# Designing a minibinder for a spider sulfotransferase domain

How can a small helical protein grip a surface where oily side chains, charged groups and exposed backbone lie close together? It must cover the nonpolar parts without leaving polar groups stranded. Here the target is a sulfotransferase domain-containing protein from Araneoidea, and the binder has 90 residues.

Target sequence: MAYGTYQSIRGLMFPGGPMFPKKNIEDTLDYVPHDGDIIIASYPKTGTTWLEYIVLQIVSKGELYPEFDEISLKYIPFLEMMGTSILDKIETELILDKIENPRIYMHHCPYNMVQKNNKAKYLYAYRRPEDTVISYYHF

Starting binder: QSEEYLEELAFYVHMLLRFARKTSSPDLKEELADLIQQALKEAAEVLGDDELVEELDNMTPEEILEAARRFARYMREEYGVDVDDFAGFR

A model of the two together, with the target as the first chain:
Amino acid sequence: MAYGTYQSIRGLMFPGGPMFPKKNIEDTLDYVPHDGDIIIASYPKTGTTWLEYIVLQIVSKGELYPEFDEISLKYIPFLEMMGTSILDKIETELILDKIENPRIYMHHCPYNMVQKNNKAKYLYAYRRPEDTVISYYHF
Amino acid sequence: QSEEYLEELAFYVHMLLRFARKTSSPDLKEELADLIQQALKEAAEVLGDDELVEELDNMTPEEILEAARRFARYMREEYGVDVDDFAGFR
């Protein structure tokens, strides 16, 4: 594995290396979702791009056709790599066709380690050797 | 070992640069430039270029984005690394 390093944060192993600053991971764990946020979560390497695309299709009512790198770089930030401070800035920059689209972001932090908001939506993607299972949580 | 670390830094910097170039938000661009600046300083430290570390501290966000482009060129020319070949962002 090219980046093969790991780091321990609050008793669990997370990816290490320059692409995953410890501060970004700690901020992700501590971030309290805003009302209406849509959080897409999975274990690492589950392959969530398809789910992200579906969510974008739903919130844009089928009018958005992003390229693959636009999904993760422009529309649905990956918090461990990009940090949480960009979320407030993205809200002011929304260039989606629909003015009132919710904030959407993703992470690989375990559900039991992150902060929660009853008015936010969690979409969990699970992967087992034979299949992938999606769970929806509402608080 | 050091080359592998520089390669990872180069891919990280390039990914952030692509995002910074697509955004129209000055505030978001500044945030991305800050992430790029820290990664470029790490690269300069690995390369032993103390003068560049100090120069990076004094660059504007736009100068940082240009420095990121120069870093990609440097990695291609000196190490044969093509940052555009990096597949998978997740």

Every structure and outcome below is predicted rather than measured, so effects on binding are at best plausible guesses. The starting design, for which the model finds no reliable placement on the target, is the current lead until a mutant displaces it.

## 1. Positions 22, 31 and 87

What follows from changing Lys22 to Leu, Glu31 to Tyr and Ala87 to Lys?

The combination is predicted to be highly beneficial and becomes the current lead. Leu22, in helix 1, rests on target Leu73. Tyr31, in helix 2, lies against the target's Ser85, Ile86 and Lys89 and hydrogen-bonds to its Met82 backbone. Lys87, in helix 5, finds no lasting partner. Replacing charges with nonpolar surface plausibly helps, though no substitution can be credited alone.

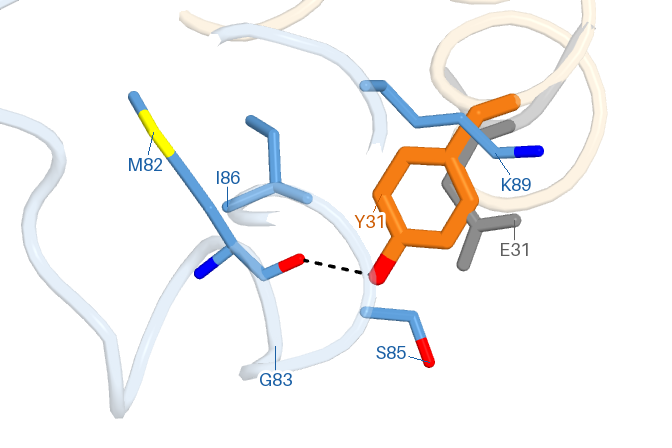
Glu31 to Tyr near target Met82, Ser85, Ile86 and Lys89, with the old side chain gray, the new one orange and target residues blue. These views use one predicted model apiece and draw its polar contacts as dashes; the text follows the consensus of the predictions, so the two can differ.

## 2. Position 35

How does Leu35 to Glu fare in helix 2?

It is predicted to be very harmful and is discarded. Leucine touches target Met82, whereas glutamate holds nothing steadily. Binder Tyr12 and Tyr31 also lose their hydrogen bonds to the target backbone, suggesting that a charge here unsettles the neighboring interface.

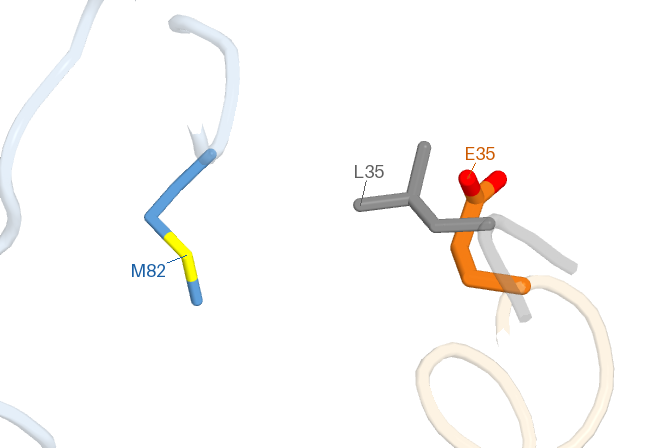
Leu35 to Glu beside target Met82.

## 3. Positions 4, 19 and 31

What about Glu4 to Gln, Phe19 to Leu and Tyr31 to Met?

This mutant is expected to be a far weaker binder and is dropped. The model can no longer place it reliably. Glu4 only grazes the target, but Phe19 in helix 1 covers target Leu73, Lys74, Met82, Ile86 and Ile90, and methionine lacks Tyr31's hydroxyl. Losing both rings at once may be the cost.

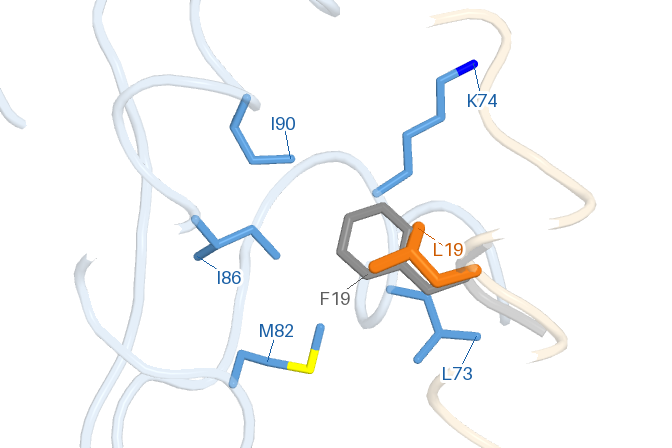
Phe19 to Leu among target Leu73, Lys74, Met82, Ile86 and Ile90.

## 4. Position 89

Does Phe89 to Ile matter in helix 5?

The substitution is predicted to be neutral, so the current lead stays. Phenylalanine contacts target Phe20, Lys45 and Phe78; isoleucine keeps Phe20 and picks up Tyr3 and Met81. The backbone hydrogen bond moves from target His108 to Tyr3. One nonpolar arrangement apparently replaces another.

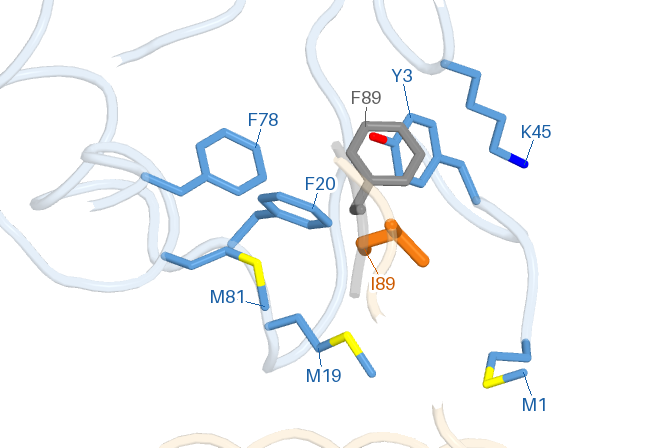
Phe89 to Ile with target Tyr3, Phe20, Lys45, Phe78 and Met81.

## 5. Positions 19 and 86

What happens with Phe19 to Ser and Phe86 to Trp?

The pair is expected to help and is carried forward. Ser19 gives up broad packing but still touches target Leu73 and hydrogen-bonds to its backbone. In helix 5, the larger Trp86 keeps target Met19 and also reaches Met81. Either could explain the gain, but position 19 evidently need not be aromatic.

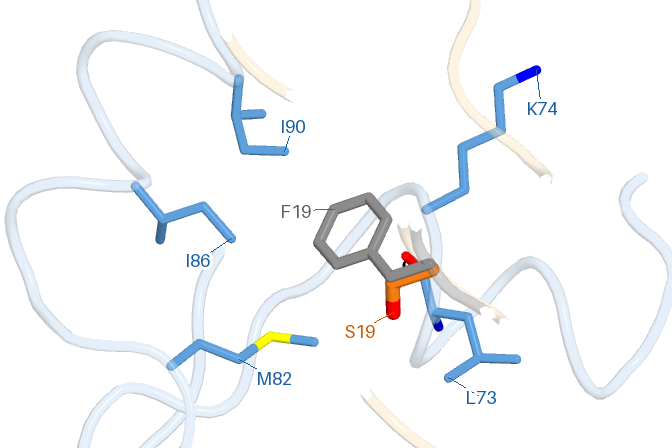
Phe19 to Ser near target Leu73, Lys74, Met82, Ile86 and Ile90.

## 6. Positions 8, 9, 16 and 89

What is the effect of Glu8 to Lys, Leu9 to Asp, Leu16 to Glu and Phe89 to Ile?

Together they are predicted to be strongly deleterious, and none is kept. No dependable complex emerges. In the current lead, Glu8 and Leu9 touch target Pro18, Glu8 hydrogen-bonds to the target's Gly4 backbone, and Leu16 brushes its Met82. Since Ile89 is tolerated in mutant 4, suspicion falls on the altered charges along helix 1.

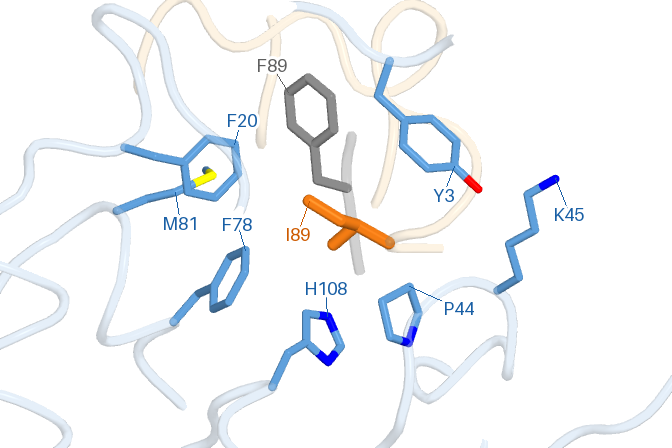
Phe89 to Ile with target Tyr3, Phe20, Lys45, Phe78 and His108.

## 7. Positions 7, 9, 35 and 88

Where do Glu7 to Arg, Leu9 to Ala, Leu35 to Glu and Gly88 to Asn take the design?

This set is predicted to be helpful and becomes the current lead. Ala9 still touches target Pro18, Asn88's backbone hydrogen-bonds to target Lys45, and binder Tyr12 gains target Pro18 and Pro21. Arg7 and Glu35 have no stable contacts. Glu35 is costly alone in mutant 2, so either its effect depends on context or the other changes outweigh it.

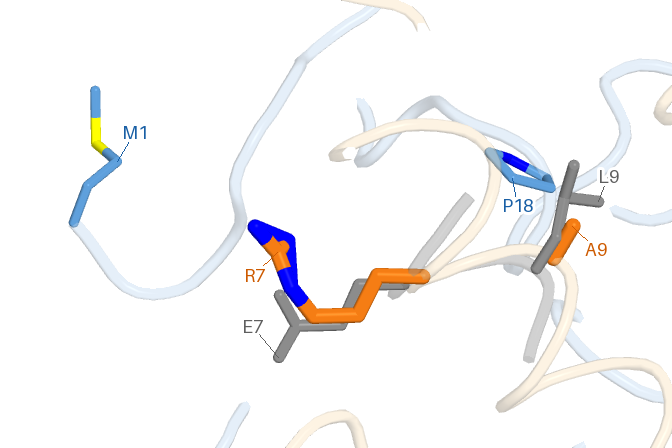
Leu9 to Ala and Glu7 to Arg with target Met1 and Pro18.

## 8. Positions 31 and 87

How do Tyr31 to Trp and Lys87 to Leu compare with the current lead?

They are expected to hurt badly and are rejected. Trp31 keeps target Ser85 and Lys89 and adds Ile86. Leu87 still touches target Phe68 but cannot form the salt bridge that Lys87 now makes with target Asp69. That lost charge pair is a plausible cause, although tryptophan's bulk may contribute.

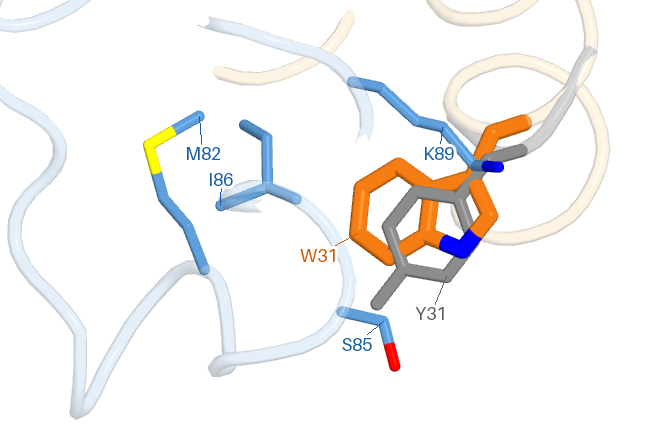
Tyr31 to Trp beside target Met82, Ser85, Ile86 and Lys89.

## 9. Positions 12, 19 and 87

What comes of Tyr12 to Trp, Ser19 to Met and Lys87 to Ser?

A much weaker binder is expected, and the current lead stands. In helix 1, Trp12 loses target Pro18, Pro21 and the hydrogen bond to the Met81 backbone. Binder Met19 exchanges serine's hydrogen bond for packing on target Leu73 and Met82, while Ser87 loses target Phe68 and Asp69. New nonpolar contacts seemingly cannot repay the lost polar ones.

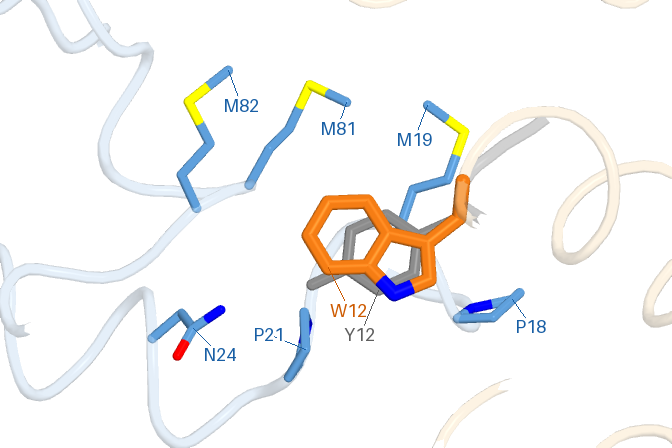
Tyr12 to Trp among target Pro18, Met19, Pro21, Met81 and Met82.

## 10. Position 28

What does Leu28 to Ala do in helix 2?

It is predicted to be beneficial and joins the current lead. Leucine rests on target Ile86 and Ile90, alanine on target Lys89. Binder Asp27 now also touches that lysine, and Ser25 hydrogen-bonds to its backbone. The smaller side chain probably lets this end of the helix settle closer.

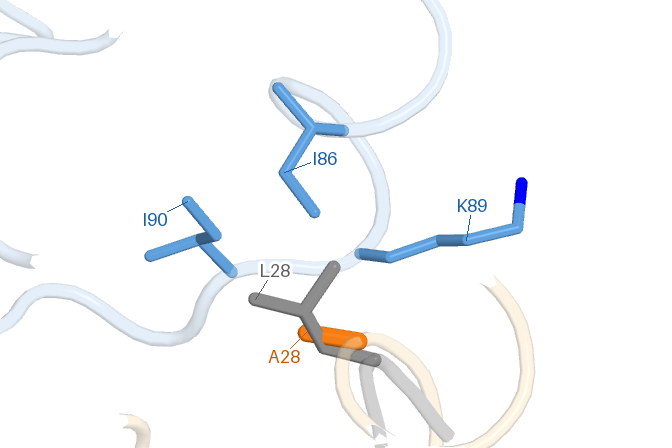
Leu28 to Ala near target Ile86, Lys89 and Ile90.

## 11. Positions 24, 31 and 32

How does the binder respond to Ser24 to Lys, Tyr31 to Met and Leu32 to Ile?

The mutant is predicted to be harmful and is set aside. Lys24, in a loop, pairs with target Asp97 but approaches the like charge of target Lys74. Met31 preserves tyrosine's packing without its hydrogen bond, and the beta-branched Ile32 loses target Ile86. Any of these could contribute.

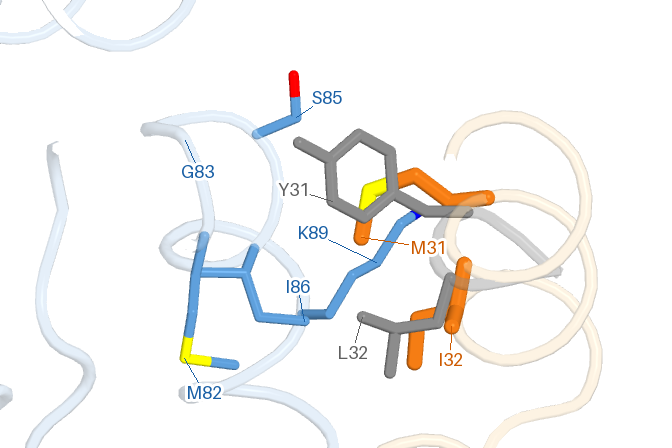
Tyr31 to Met and Leu32 to Ile with target Met82, Ser85, Ile86 and Lys89.

## 12. Positions 11, 12, 32 and 90

What if the mutant carries Phe11 to Leu, Tyr12 to His, Leu32 to Arg and Arg90 to His?

The predicted effect is severely deleterious, so all are discarded. Leu11 scarcely reaches target Met19, and His12 loses target Pro21 and Met81, while Arg32 retains target Ile86. At the binder's tail, His90 forfeits arginine's salt bridge to target Glu52 and hydrogen bond to Ser72. The shorter side chains seem to fall short of their partners.

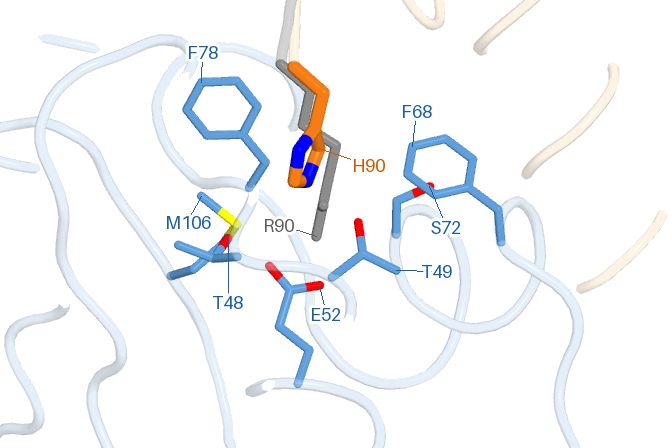
Arg90 to His among target Glu52, Phe68, Ser72, Phe78 and Met106.

## 13. Position 90

What changes with Arg90 to Lys?

The swap is predicted to be harmless but no improvement, and arginine stays. Lysine keeps the salt bridge to target Glu52, the hydrogen bond to Ser72 and the packing on Phe78 and Met106. A long, positive side chain appears sufficient.

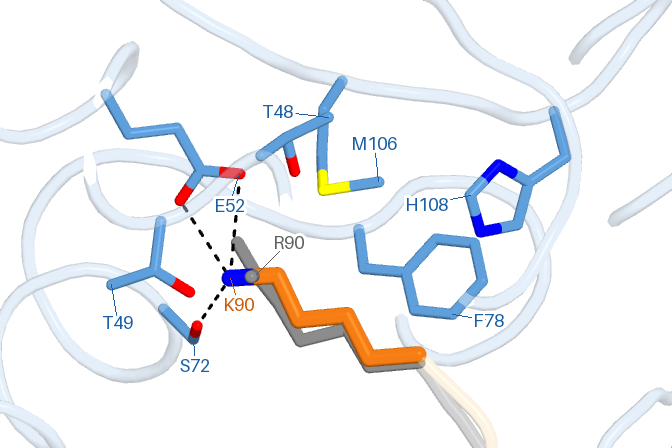
Arg90 to Lys among target Glu52, Ser72, Phe78 and Met106.

## 14. Position 31

How does Tyr31 to Asp perform?

It is expected to hurt and is not adopted. Aspartate forms a salt bridge with target Lys89 but abandons Ser85, Ile86 and the Met82 backbone. An exposed charge pair is probably worth less than tyrosine's combined packing and hydrogen bonding.

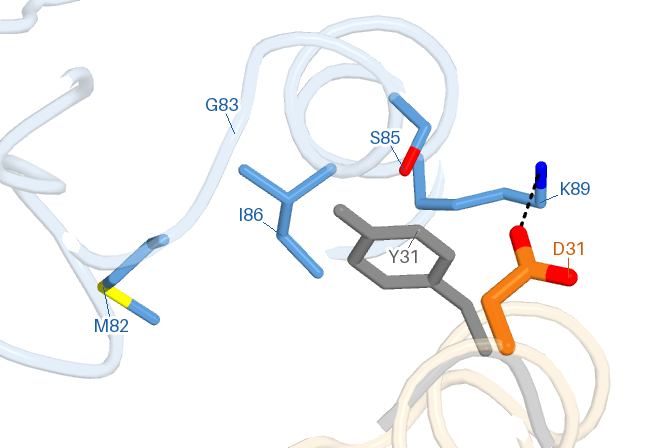
Tyr31 to Asp near target Met82, Ser85, Ile86 and Lys89.

## 15. Positions 24 and 89

What results from Ser24 to His and Phe89 to Ile?

This mutant is expected to be a weaker binder, leaving the current lead unchanged. His24 gains a backbone hydrogen bond to target Glu93. Ile89 keeps target Met19 but trades packing on Tyr3 and Phe20 for Met81 and a backbone hydrogen bond to Tyr3. With Ile89 neutral in mutant 4, these contacts do not clearly explain the decline.

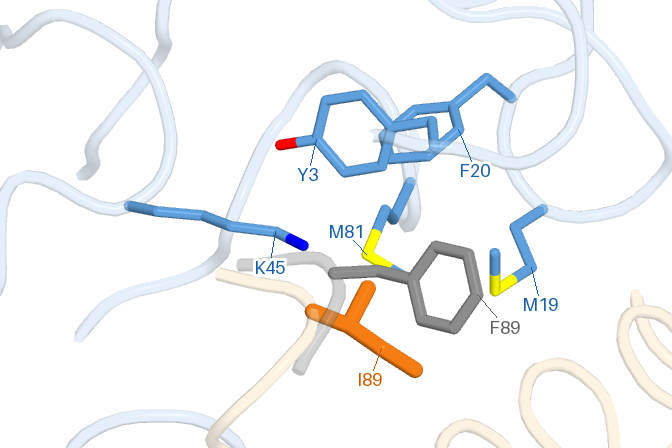
Phe89 to Ile with target Tyr3, Met19, Phe20 and Met81.

## 16. Position 9

Does Ala9 to Val make a difference?

The prediction is neutral, and alanine remains. Both side chains touch target Pro18, so valine's extra carbons apparently add little.

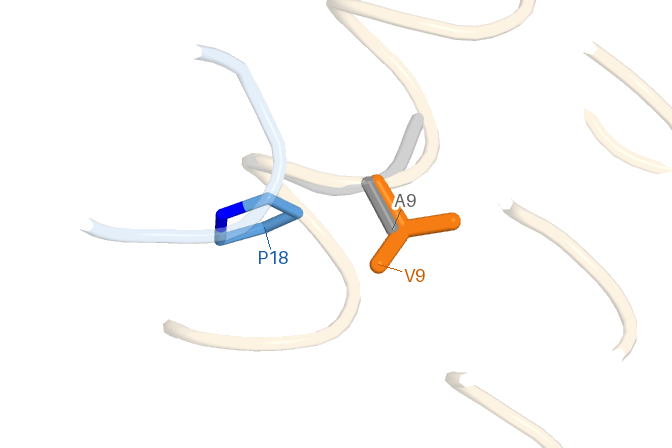
Ala9 to Val beside target Pro18.

## 17. Positions 25, 89 and 90

How do Ser25 to Gln, Phe89 to Leu and Arg90 to Tyr fare?

They are predicted to be very harmful and are dropped. Gln25 loses serine's hydrogen bond to the target's Lys89 backbone, and Leu89 loses target Tyr3 and Phe20. Tyr90 packs against the target but cannot form a salt bridge with its Glu52. As in mutant 12, losing that charge may matter, though it is not tested alone.

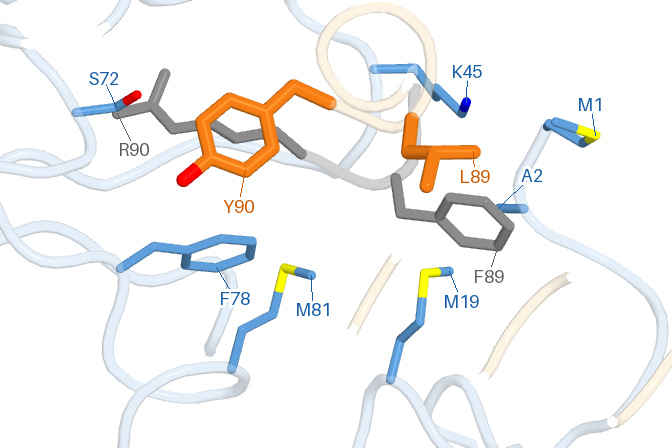
Arg90 to Tyr and Phe89 to Leu with target Met19, Lys45, Ser72, Phe78 and Met81.

## What this target wants

The best design is mutant 10, which accumulates the substitutions of mutants 1, 5, 7 and 10. It is expected to be a far stronger binder than the start, with a confidently modelled interface.

Final binder: QSEEYLREAAFYVHMLLRSARLTSSPDAKEYLADEIQQALKEAAEVLGDDELVEELDNMTPEEILEAARRFARYMREEYGVDVDDWKNFR

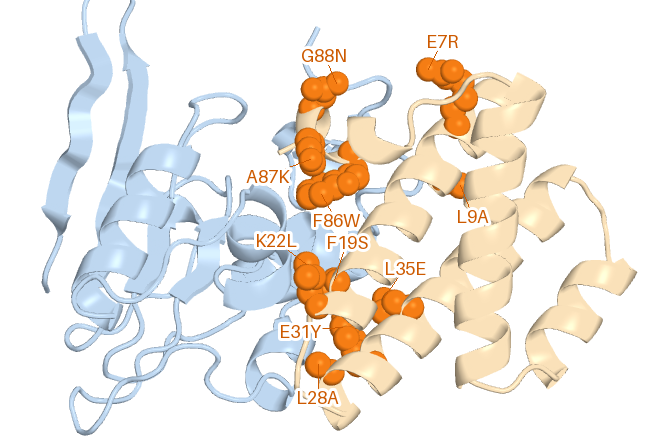
The final complex, with the target pale blue, the binder pale orange and side chains that differ from the start as orange spheres.

The predictions favor tyrosines at binder positions 12 and 31, each combining packing with a hydrogen bond to the target backbone, at Met81 and Met82 respectively. Nonpolar binder residues supply further cover: Phe11 and Phe89 on target Met19, Leu22 and Trp86 on target Leu73, and Leu32 on target Ile86. Long positive side chains suit the target's acids, with Lys87 facing Asp69 and arginine or lysine at 90 facing Glu52. Small residues suit other places: alanine at 28, alanine or valine at 9, and serine at 19 and 25, where it hydrogen-bonds to the target backbone.

The predictions argue against replacing either tyrosine, removing the positive charge at 87 or 90, or putting acids at 9 and 16. Much of this evidence comes from combined substitutions; the clearest single-position preferences are tyrosine over aspartate at 31 and alanine over leucine at 28.